A binder for this bacterial DUF4286 family protein has a mixed surface to cover. Aromatic and aliphatic side chains from helices, strands and loops lie among acidic groups and arginines. The chemical problem is to shield the nonpolar parts from water without burying a charge or polar group that has no partner. All structures and outcomes here are computed predictions, and no binding has been measured.

Target sequence: MPFIARFSFDVPFGKKPAALALCKSWHRLEATLGWPEARVLEGSIGAPESRLEFEYQVESLSDLESMWNKLDDPRVAAFMEEEGNDLAPFVVPASNRWQIFRIRS

Starting binder: EEEEEEELSPEELREVRILARWLRKALRVRRRHRRRAASGAVTPEDRFLALKLGASVEDIELTFRTNPAFRRAFRRLQ

Co-folded model of the target and the binder:
Amino acid sequence: MPFIARFSFDVPFGKKPAALALCKSWHRLEATLGWPEARVLEGSIGAPESRLEFEYQVESLSDLESMWNKLDDPRVAAFMEEEGNDLAPFVVPASNRWQIFRIRS
Amino acid sequence: EEEEEEELSPEELREVRILARWLRKALRVRRRHRRRAASGAVTPEDRFLALKLGASVEDIELTFRTNPAFRRAFRRLQ
């Protein structure tokens, strides 16, 4: 029934502090859209030090779909148009992905 | 190999429908970004949506590749 939705990507060398700062602003926007609070993970042993992972717990795939559909909100476009809020420079190309896990216990 | 004959529960069929809608949205976002990149009209929103929503295409396709019952149900929805 509940799921973990994980969005992950690698950050270019030297950009991780700035990427994390931008992600804090992003998480404030997400809260206004009704997204659950993300758990933020950094790569350590067994995962690249460049790796950031953001985990959201949802109660169903329907809730996850609703969560993603809220990215059409005009507030997202407005946030992206502000200087310094573009996440793309902080993502190594092709490293970004979603992984969805059903919680069993 | 013989095609697997597995019946999906009502909840699993609902999940397949959600994945199908997600795939369509992810493909639309990715195609929009590609089209606008070719014409020099990409906005920061286009980049973000392609990065965030378009990222799921390969993962959804992997799900269908590894679950024949989901793949069969998805094909019936097309």

In the starting model, binder helix 1 lies along the target's L61 to D72 stretch. Helix 2 meets a nonpolar region that includes target W26, L71, M80 and V91, and the following loop and helix 3 reach the strand carrying target R97 and W98. Each step makes a mutation in the binder and is compared with the template, the most favorably predicted design up to that point.

## Step 1: A55W

A55W is predicted to be strongly deleterious. Binder A55, in the loop after helix 2, rests against target R97. The tryptophan keeps that contact and also reaches target W98, so the added contact does not account for the result. A bulky indole may be hard to accommodate between this loop and the target strand. The starting design remains the template.

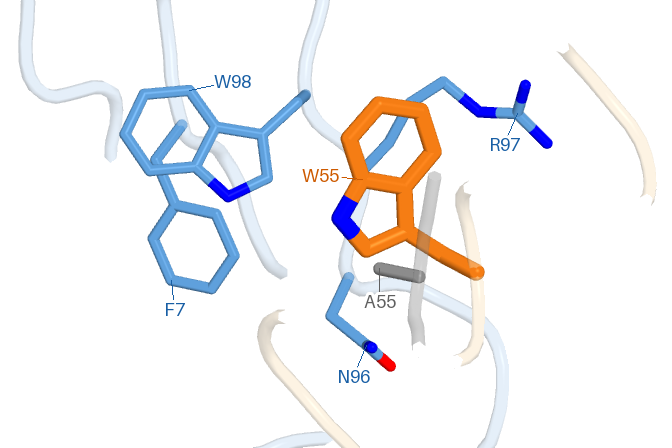
A55W near target F7, N96, R97 and W98, with the old side chain in gray, the new one in orange and target residues in blue. These views use one predicted model apiece and draw its polar contacts as dashes; the discussion ignores those that don't recur across predictions.

## Step 2: K25R

The prediction for K25R is neutral. On binder helix 1, K25 forms a hydrogen bond with target N69 and a salt bridge with D72. Arginine preserves both and adds a hydrogen bond to the backbone of target W68. Either cation seems to serve here, and the template keeps its lysine.

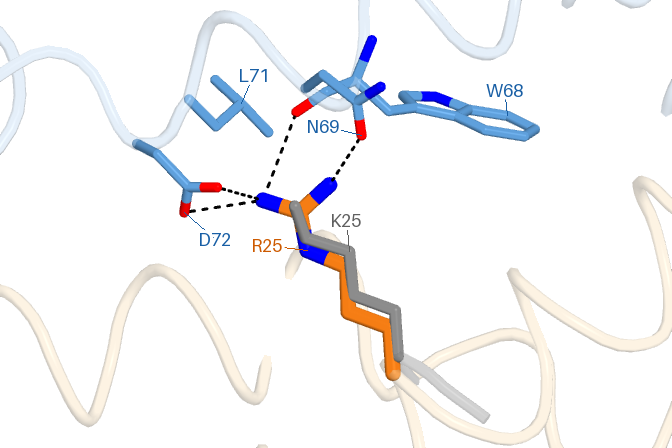
K25R with target W68, N69, L71 and D72.

## Step 3: P44I

P44I is predicted to be deleterious. Binder P44, early in helix 2, lies against target M80 and E81. Isoleucine holds M80 but exchanges E81 for D86, while binder W22 loses touch with target I100. Proline suits the first turn of a helix, and a β-branched replacement may seat that turn less well. The mutation is dropped.

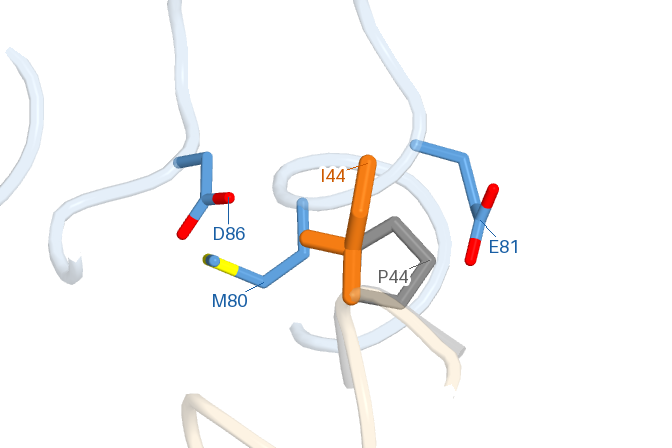
P44I beside target M80, E81 and D86.

## Step 4: L51K

A strongly deleterious effect is predicted for L51K. From binder helix 2, L51 nestles among target F7, A88, V91 and N96, and makes a backbone hydrogen bond to N96. With lysine, the complex cannot be modelled reliably, so there are no new contacts to interpret. The likely cost is placing a charge in a largely nonpolar pocket. Leucine stays.

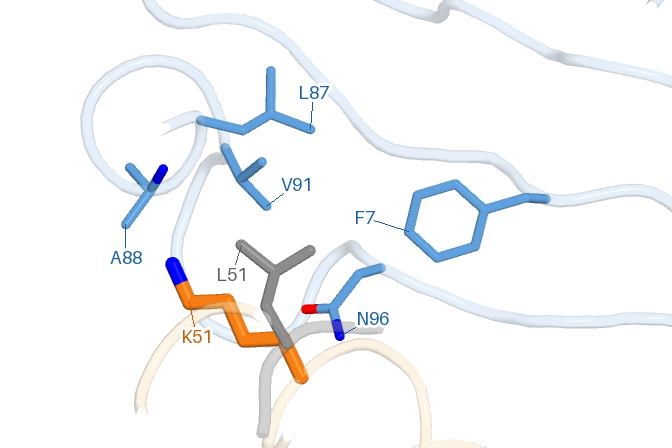
L51K and target F7, L87, A88, V91 and N96.

## Step 5: F48R

F48R is predicted to be strongly deleterious. The ring of binder F48, also on helix 2, sits among target W26, L71, V76 and M80. The arginine variant yields no trustworthy binding arrangement. These hydrophobic neighbors offer little to compensate a guanidinium group for the water it would lose, which probably explains the result. The template is unchanged.

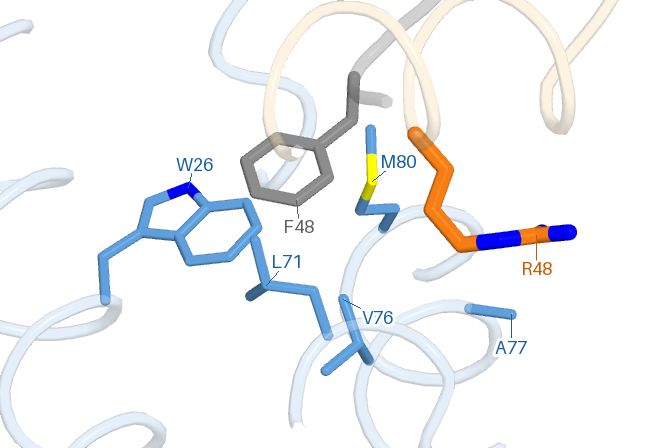
F48R with target W26, L71, V76, A77 and M80.

## Step 6: A55P

A55P is predicted to be beneficial. Where the binder's alanine touched target R97, proline lies against W68 and W98. Elsewhere, binder W22 gains target E65 and loses I100, and binder L53 leaves target W68. Proline offers the aromatic rings a compact nonpolar surface and may also stiffen the loop, without the bulk of the tryptophan in step 1. This variant becomes the template.

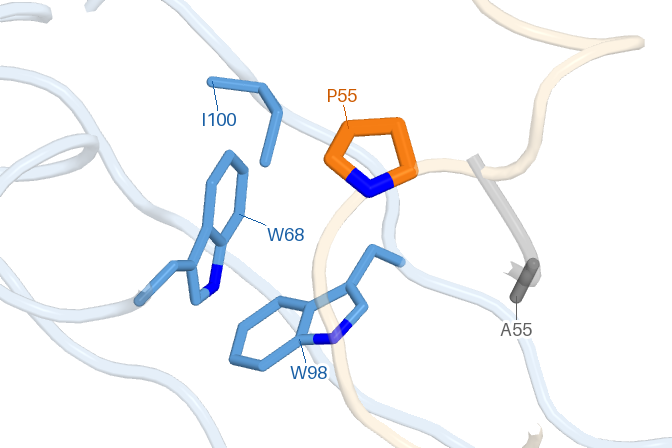
A55P near target W68, W98 and I100, with the old binder overlaid on the new pose.

## Step 7: E45N

For E45N, the predicted effect is beneficial. Both the glutamate and the asparagine at this helix 2 position touch target A77, so the contacts do not explain the gain. One possibility is that a shorter, uncharged side chain sits more easily next to alanine, in a region that also carries acidic target residues. The template now contains A55P/E45N.

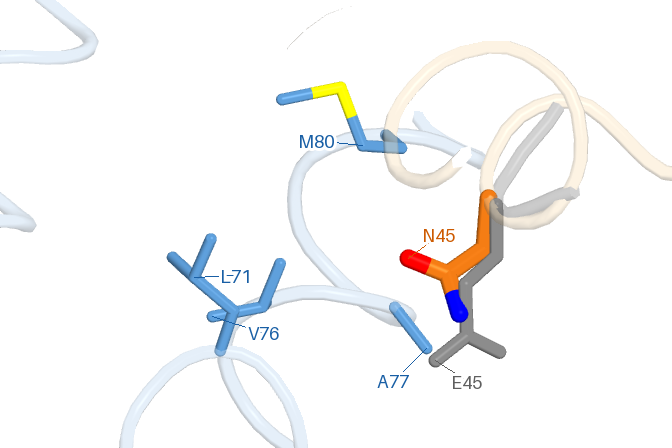
E45N with target L71, V76, A77 and M80.

## Step 8: K25R

On the updated template, K25R is predicted to be neutral. Arginine retains the hydrogen bond to target N69 and lies against that residue, but the salt bridge with D72 is gone. Binder W22 picks up target L61 and binder P44 picks up D86, while binder I18 and L51 lose target E65 and L87, respectively. These changes appear to balance out, and K25 is retained.

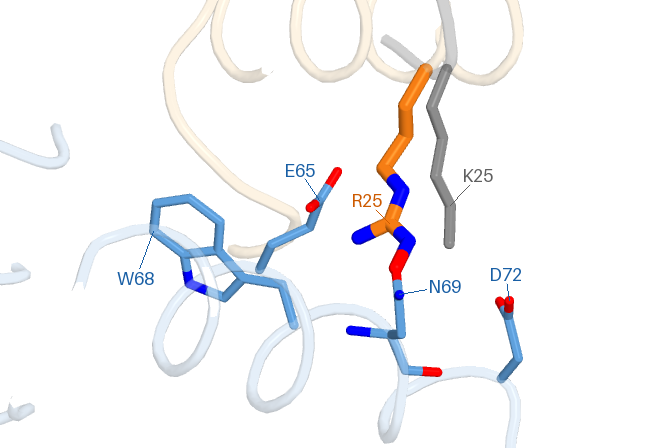
K25R with target E65, W68, N69 and D72.

## Step 9: P44A

P44A comes out as neutral in the prediction. Like isoleucine, alanine keeps target M80 and trades E81 for D86. That trade alone is therefore unlikely to explain step 3, and proline is not essential at this binder position. A compact side chain may be all that is needed. With no gain, the template keeps P44.

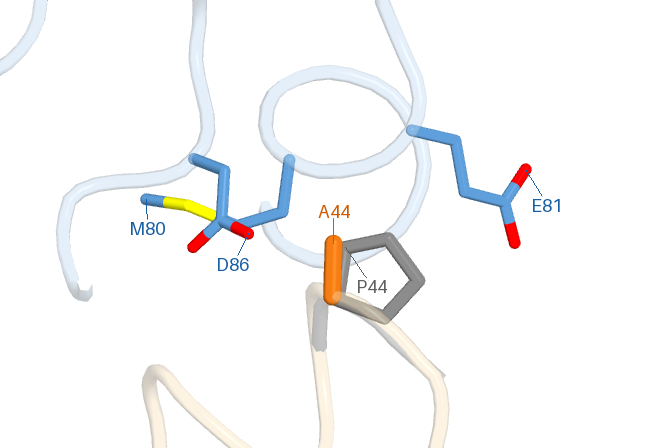
P44A beside target M80, E81 and D86.

## Step 10: G54A

G54A is predicted to be deleterious. Binder loop residue 54 only grazes target W68 and W98, whether it is glycine or alanine, though binder L51 loses its contact with target L87. The local contacts give no explanation. Glycine just after a helix often adopts backbone angles that are unfavorable for other residues, so alanine may strain the turn. Glycine is kept.

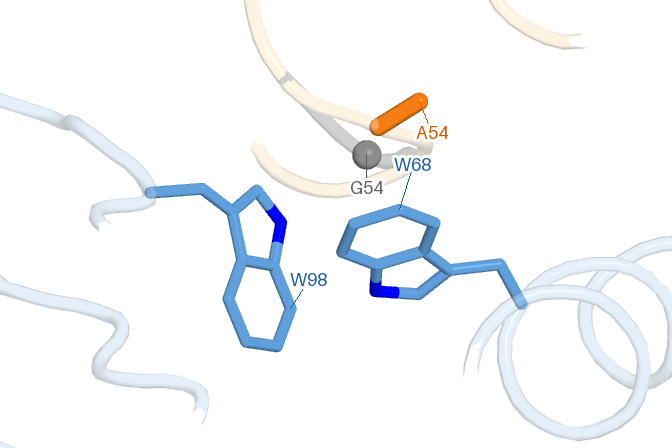
G54A near target W68 and W98.

## Step 11: L51N

The model predicts L51N to be deleterious. In the current template, binder L51 contacts target L87, A88, V91 and N96. Asparagine touches only N96, and its backbone hydrogen bond goes to target W98 instead of N96. Among other shifts, binder N45 bonds to the backbone of target M80, and binder K25 loses its salt bridge to target D72. A neutral amide apparently cannot replace leucine's hydrophobic fit, and the mutation is discarded.

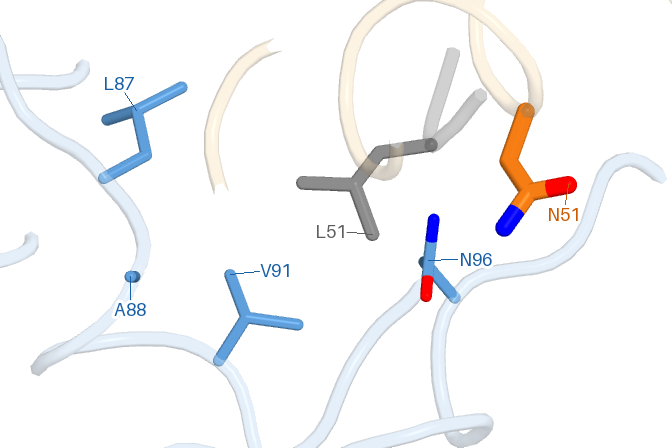
L51N with target L87, A88, V91 and N96.

## Step 12: E15M

E15M is predicted to have a deleterious effect. On binder helix 1, E15 rests its side chain against target L61 and pairs its carboxylate with R102. Methionine maintains the L61 contact but cannot form the salt bridge. With no new contact to offset it, the missing ion pair is the probable cause. E15 stays in the template.

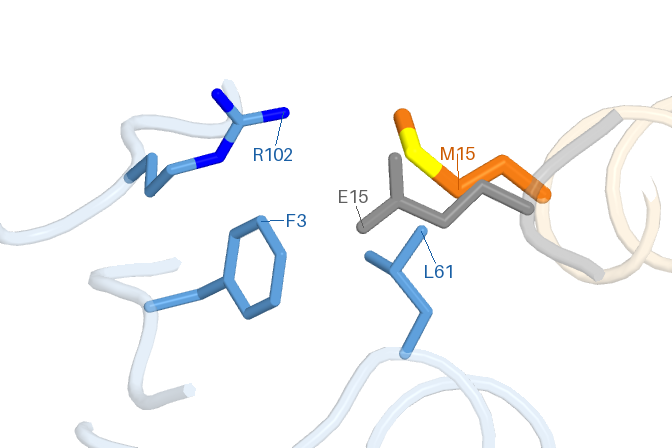
E15M near target F3, L61 and R102.

## Step 13: D59H

The predicted outcome of D59H is deleterious. D59, on binder helix 3, forms a salt bridge with target R97. Histidine instead leans on R97 and W98 and makes a hydrogen bond to the W98 backbone. Other contacts rearrange: binder P55 gains target N96 and R97, for example, and binder K25 loses its bond to target N69. The new interactions seem not to repay the lost charge pairing, so aspartate remains.

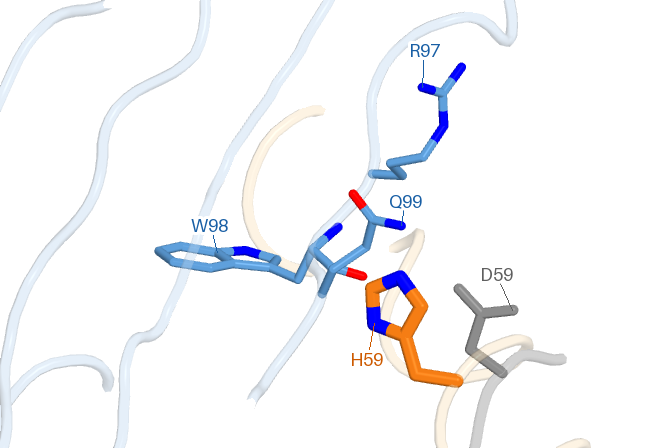
D59H with target R97, W98 and Q99.

## Step 14: E15F

E15F is predicted to be deleterious. Phenylalanine touches target L61, as the binder's glutamate did, and leaves target R102 without that acidic partner. An aromatic ring and a flexible thioether have now given the same result, which suggests that charge matters more here than extra nonpolar surface. The template does not change.

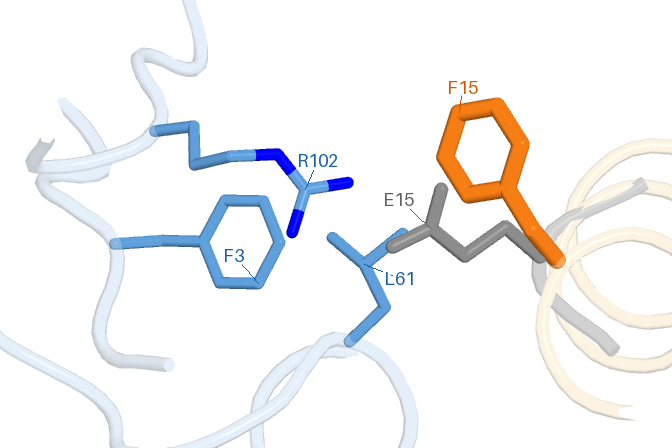
E15F near target F3, L61 and R102.

## Step 15: I18Y

For I18Y, the prediction is strongly deleterious. I18, on binder helix 1, fits against target L61, S62 and E65. Tyrosine gives up S62 and extends to L64 and W68. Binder E11 gains a contact with target M1 and a salt bridge with R102, but in helix 2, L51 loses target L87 and K52 loses its hydrogen bond to target Y56. The larger ring may shift the binder enough to loosen distant contacts. Isoleucine is retained.

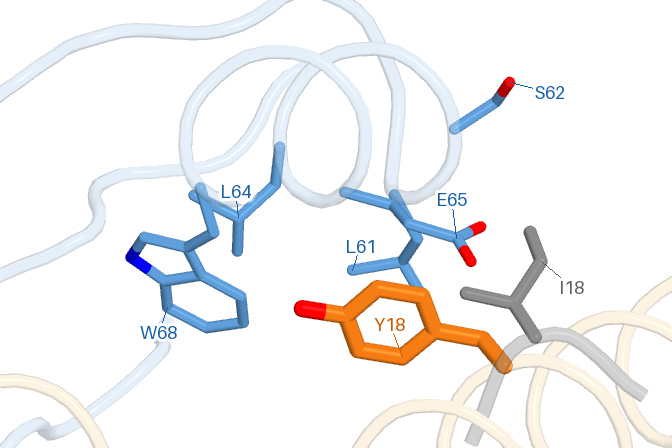
I18Y with target L61, S62, L64, E65 and W68.

## Step 16: L51E

L51E is predicted to be strongly deleterious. Glutamate preserves the backbone hydrogen bond to target N96 but none of leucine's packing with L87, A88, V91 and N96. Nearby, binder P44 separates from target M80 and E81, and binder R47 from A88. The pocket seems no more able to accept a long anion than a long cation, and the mutation is not carried forward.

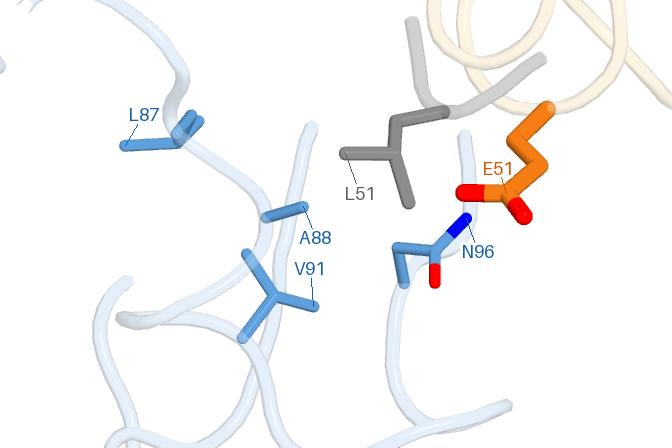
L51E with target L87, A88, V91 and N96.

## Step 17: L51D

A deleterious effect is predicted for L51D. Aspartate touches and hydrogen bonds to target N96, abandoning L87, A88 and V91. Much as with L51N, binder N45 takes over the contact with target M80 from P44, and binder K25 loses its salt bridge to target D72. Short polar residues may cost less than lysine or glutamate because they can settle against N96, but they leave the hydrophobic surface uncovered. The template keeps L51.

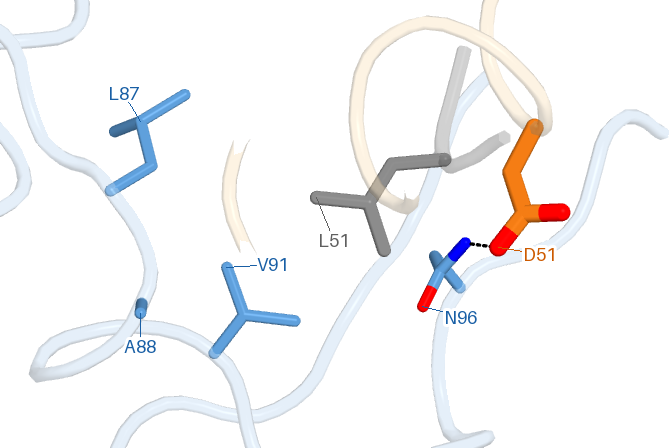
L51D with target L87, A88, V91 and N96.

## Step 18: N45K

N45K is predicted to be deleterious. Lysine touches target A77, as asparagine does, and forms no salt bridge with the nearby acids. Binder R47 also loses its contact with target A88. The contacts say little about the cause, but asparagine has now outperformed long side chains of both charges, which points to shortness or neutrality as the useful property. N45 is kept.

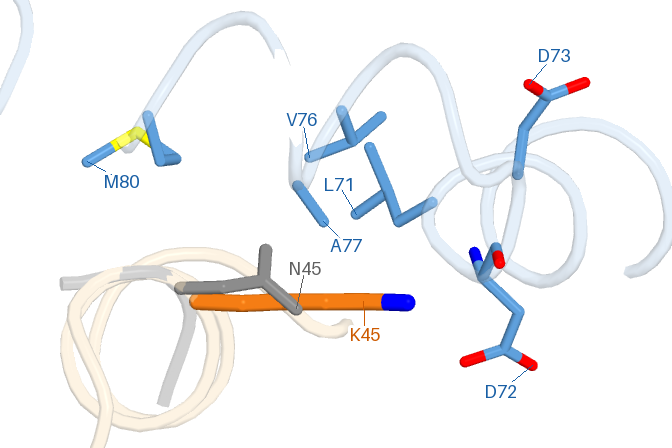
N45K with target L71, D72, D73, V76, A77 and M80.

## Step 19: P44T

The prediction for P44T is deleterious. Threonine contacts target M80 and D86 and makes a backbone hydrogen bond to E81. Binder W22 moves from target E65 to I100, and binder N45 and L51 gain target M80 and F7, respectively. However, binder K25 loses its bond to target N69, and binder R47 leaves target A88. Threonine shares β-branching with isoleucine, whereas the tolerated alanine is unbranched, so shape is a plausible common cause. Proline stays.

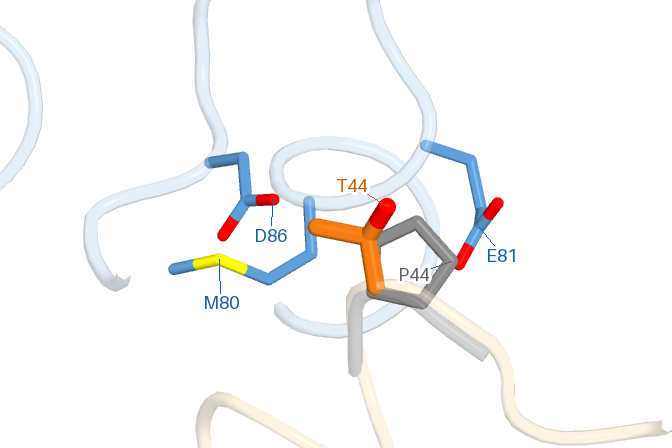
P44T beside target M80, E81 and D86.

## The resulting design

The best design overall is the template from step 7, carrying A55P/E45N. Each mutation is predicted to be beneficial at its own step, and together they give a large predicted improvement over the start, with a confidently modelled interface.

Final binder: EEEEEEELSPEELREVRILARWLRKALRVRRRHRRRAASGAVTPNDRFLALKLGPSVEDIELTFRTNPAFRRAFRRLQ

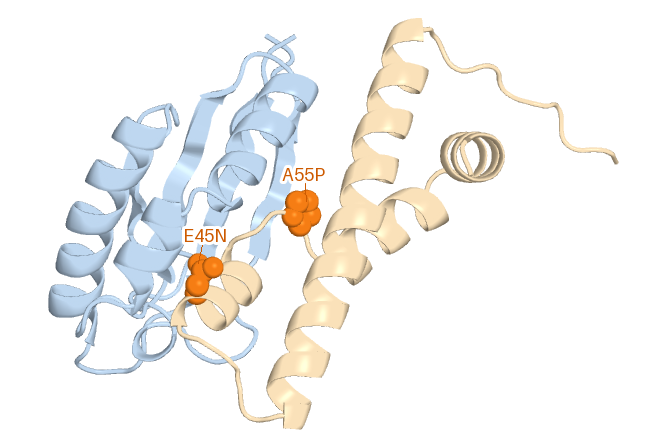
The whole final complex, with the target in pale blue, the binder in pale orange and the side chains that differ from the start as orange spheres.

## What this target asks of a binder

The predictions favor hydrophobic anchors on binder helix 2: phenylalanine at 48 against target W26, L71, V76, M80 and L87, and leucine at 51 against target L87, A88, V91 and N96. Arginine at 48 and every polar or charged residue tried at 51 are disfavored, the long charged ones most strongly. Binder K52 also reaches target F7, W35 and W98 and makes polar bonds to E30 and Y56, though it is untested by mutation.

Around these anchors, the predictions favor acids at binder positions 15 and 59, facing target R102 and R97. Lysine and arginine serve about equally at binder position 25, near target N69 and D72. On the same helix, isoleucine suits position 18 far better than tyrosine. The other modelled contacts, including binder W22 with target W68 and the salt bridges from binder R21 and R47 to target E65 and D86, are also untested.

At the start of binder helix 2 and in the loop after it, compact residues are favored: proline or alanine at 44, asparagine at 45, glycine at 54 and proline at 55. The changes to avoid are β-branching at 44, long charged side chains at 45, even a methyl group at 54, and large aromatics at 18 or 55, where reaching more of the target does not bring better predicted binding.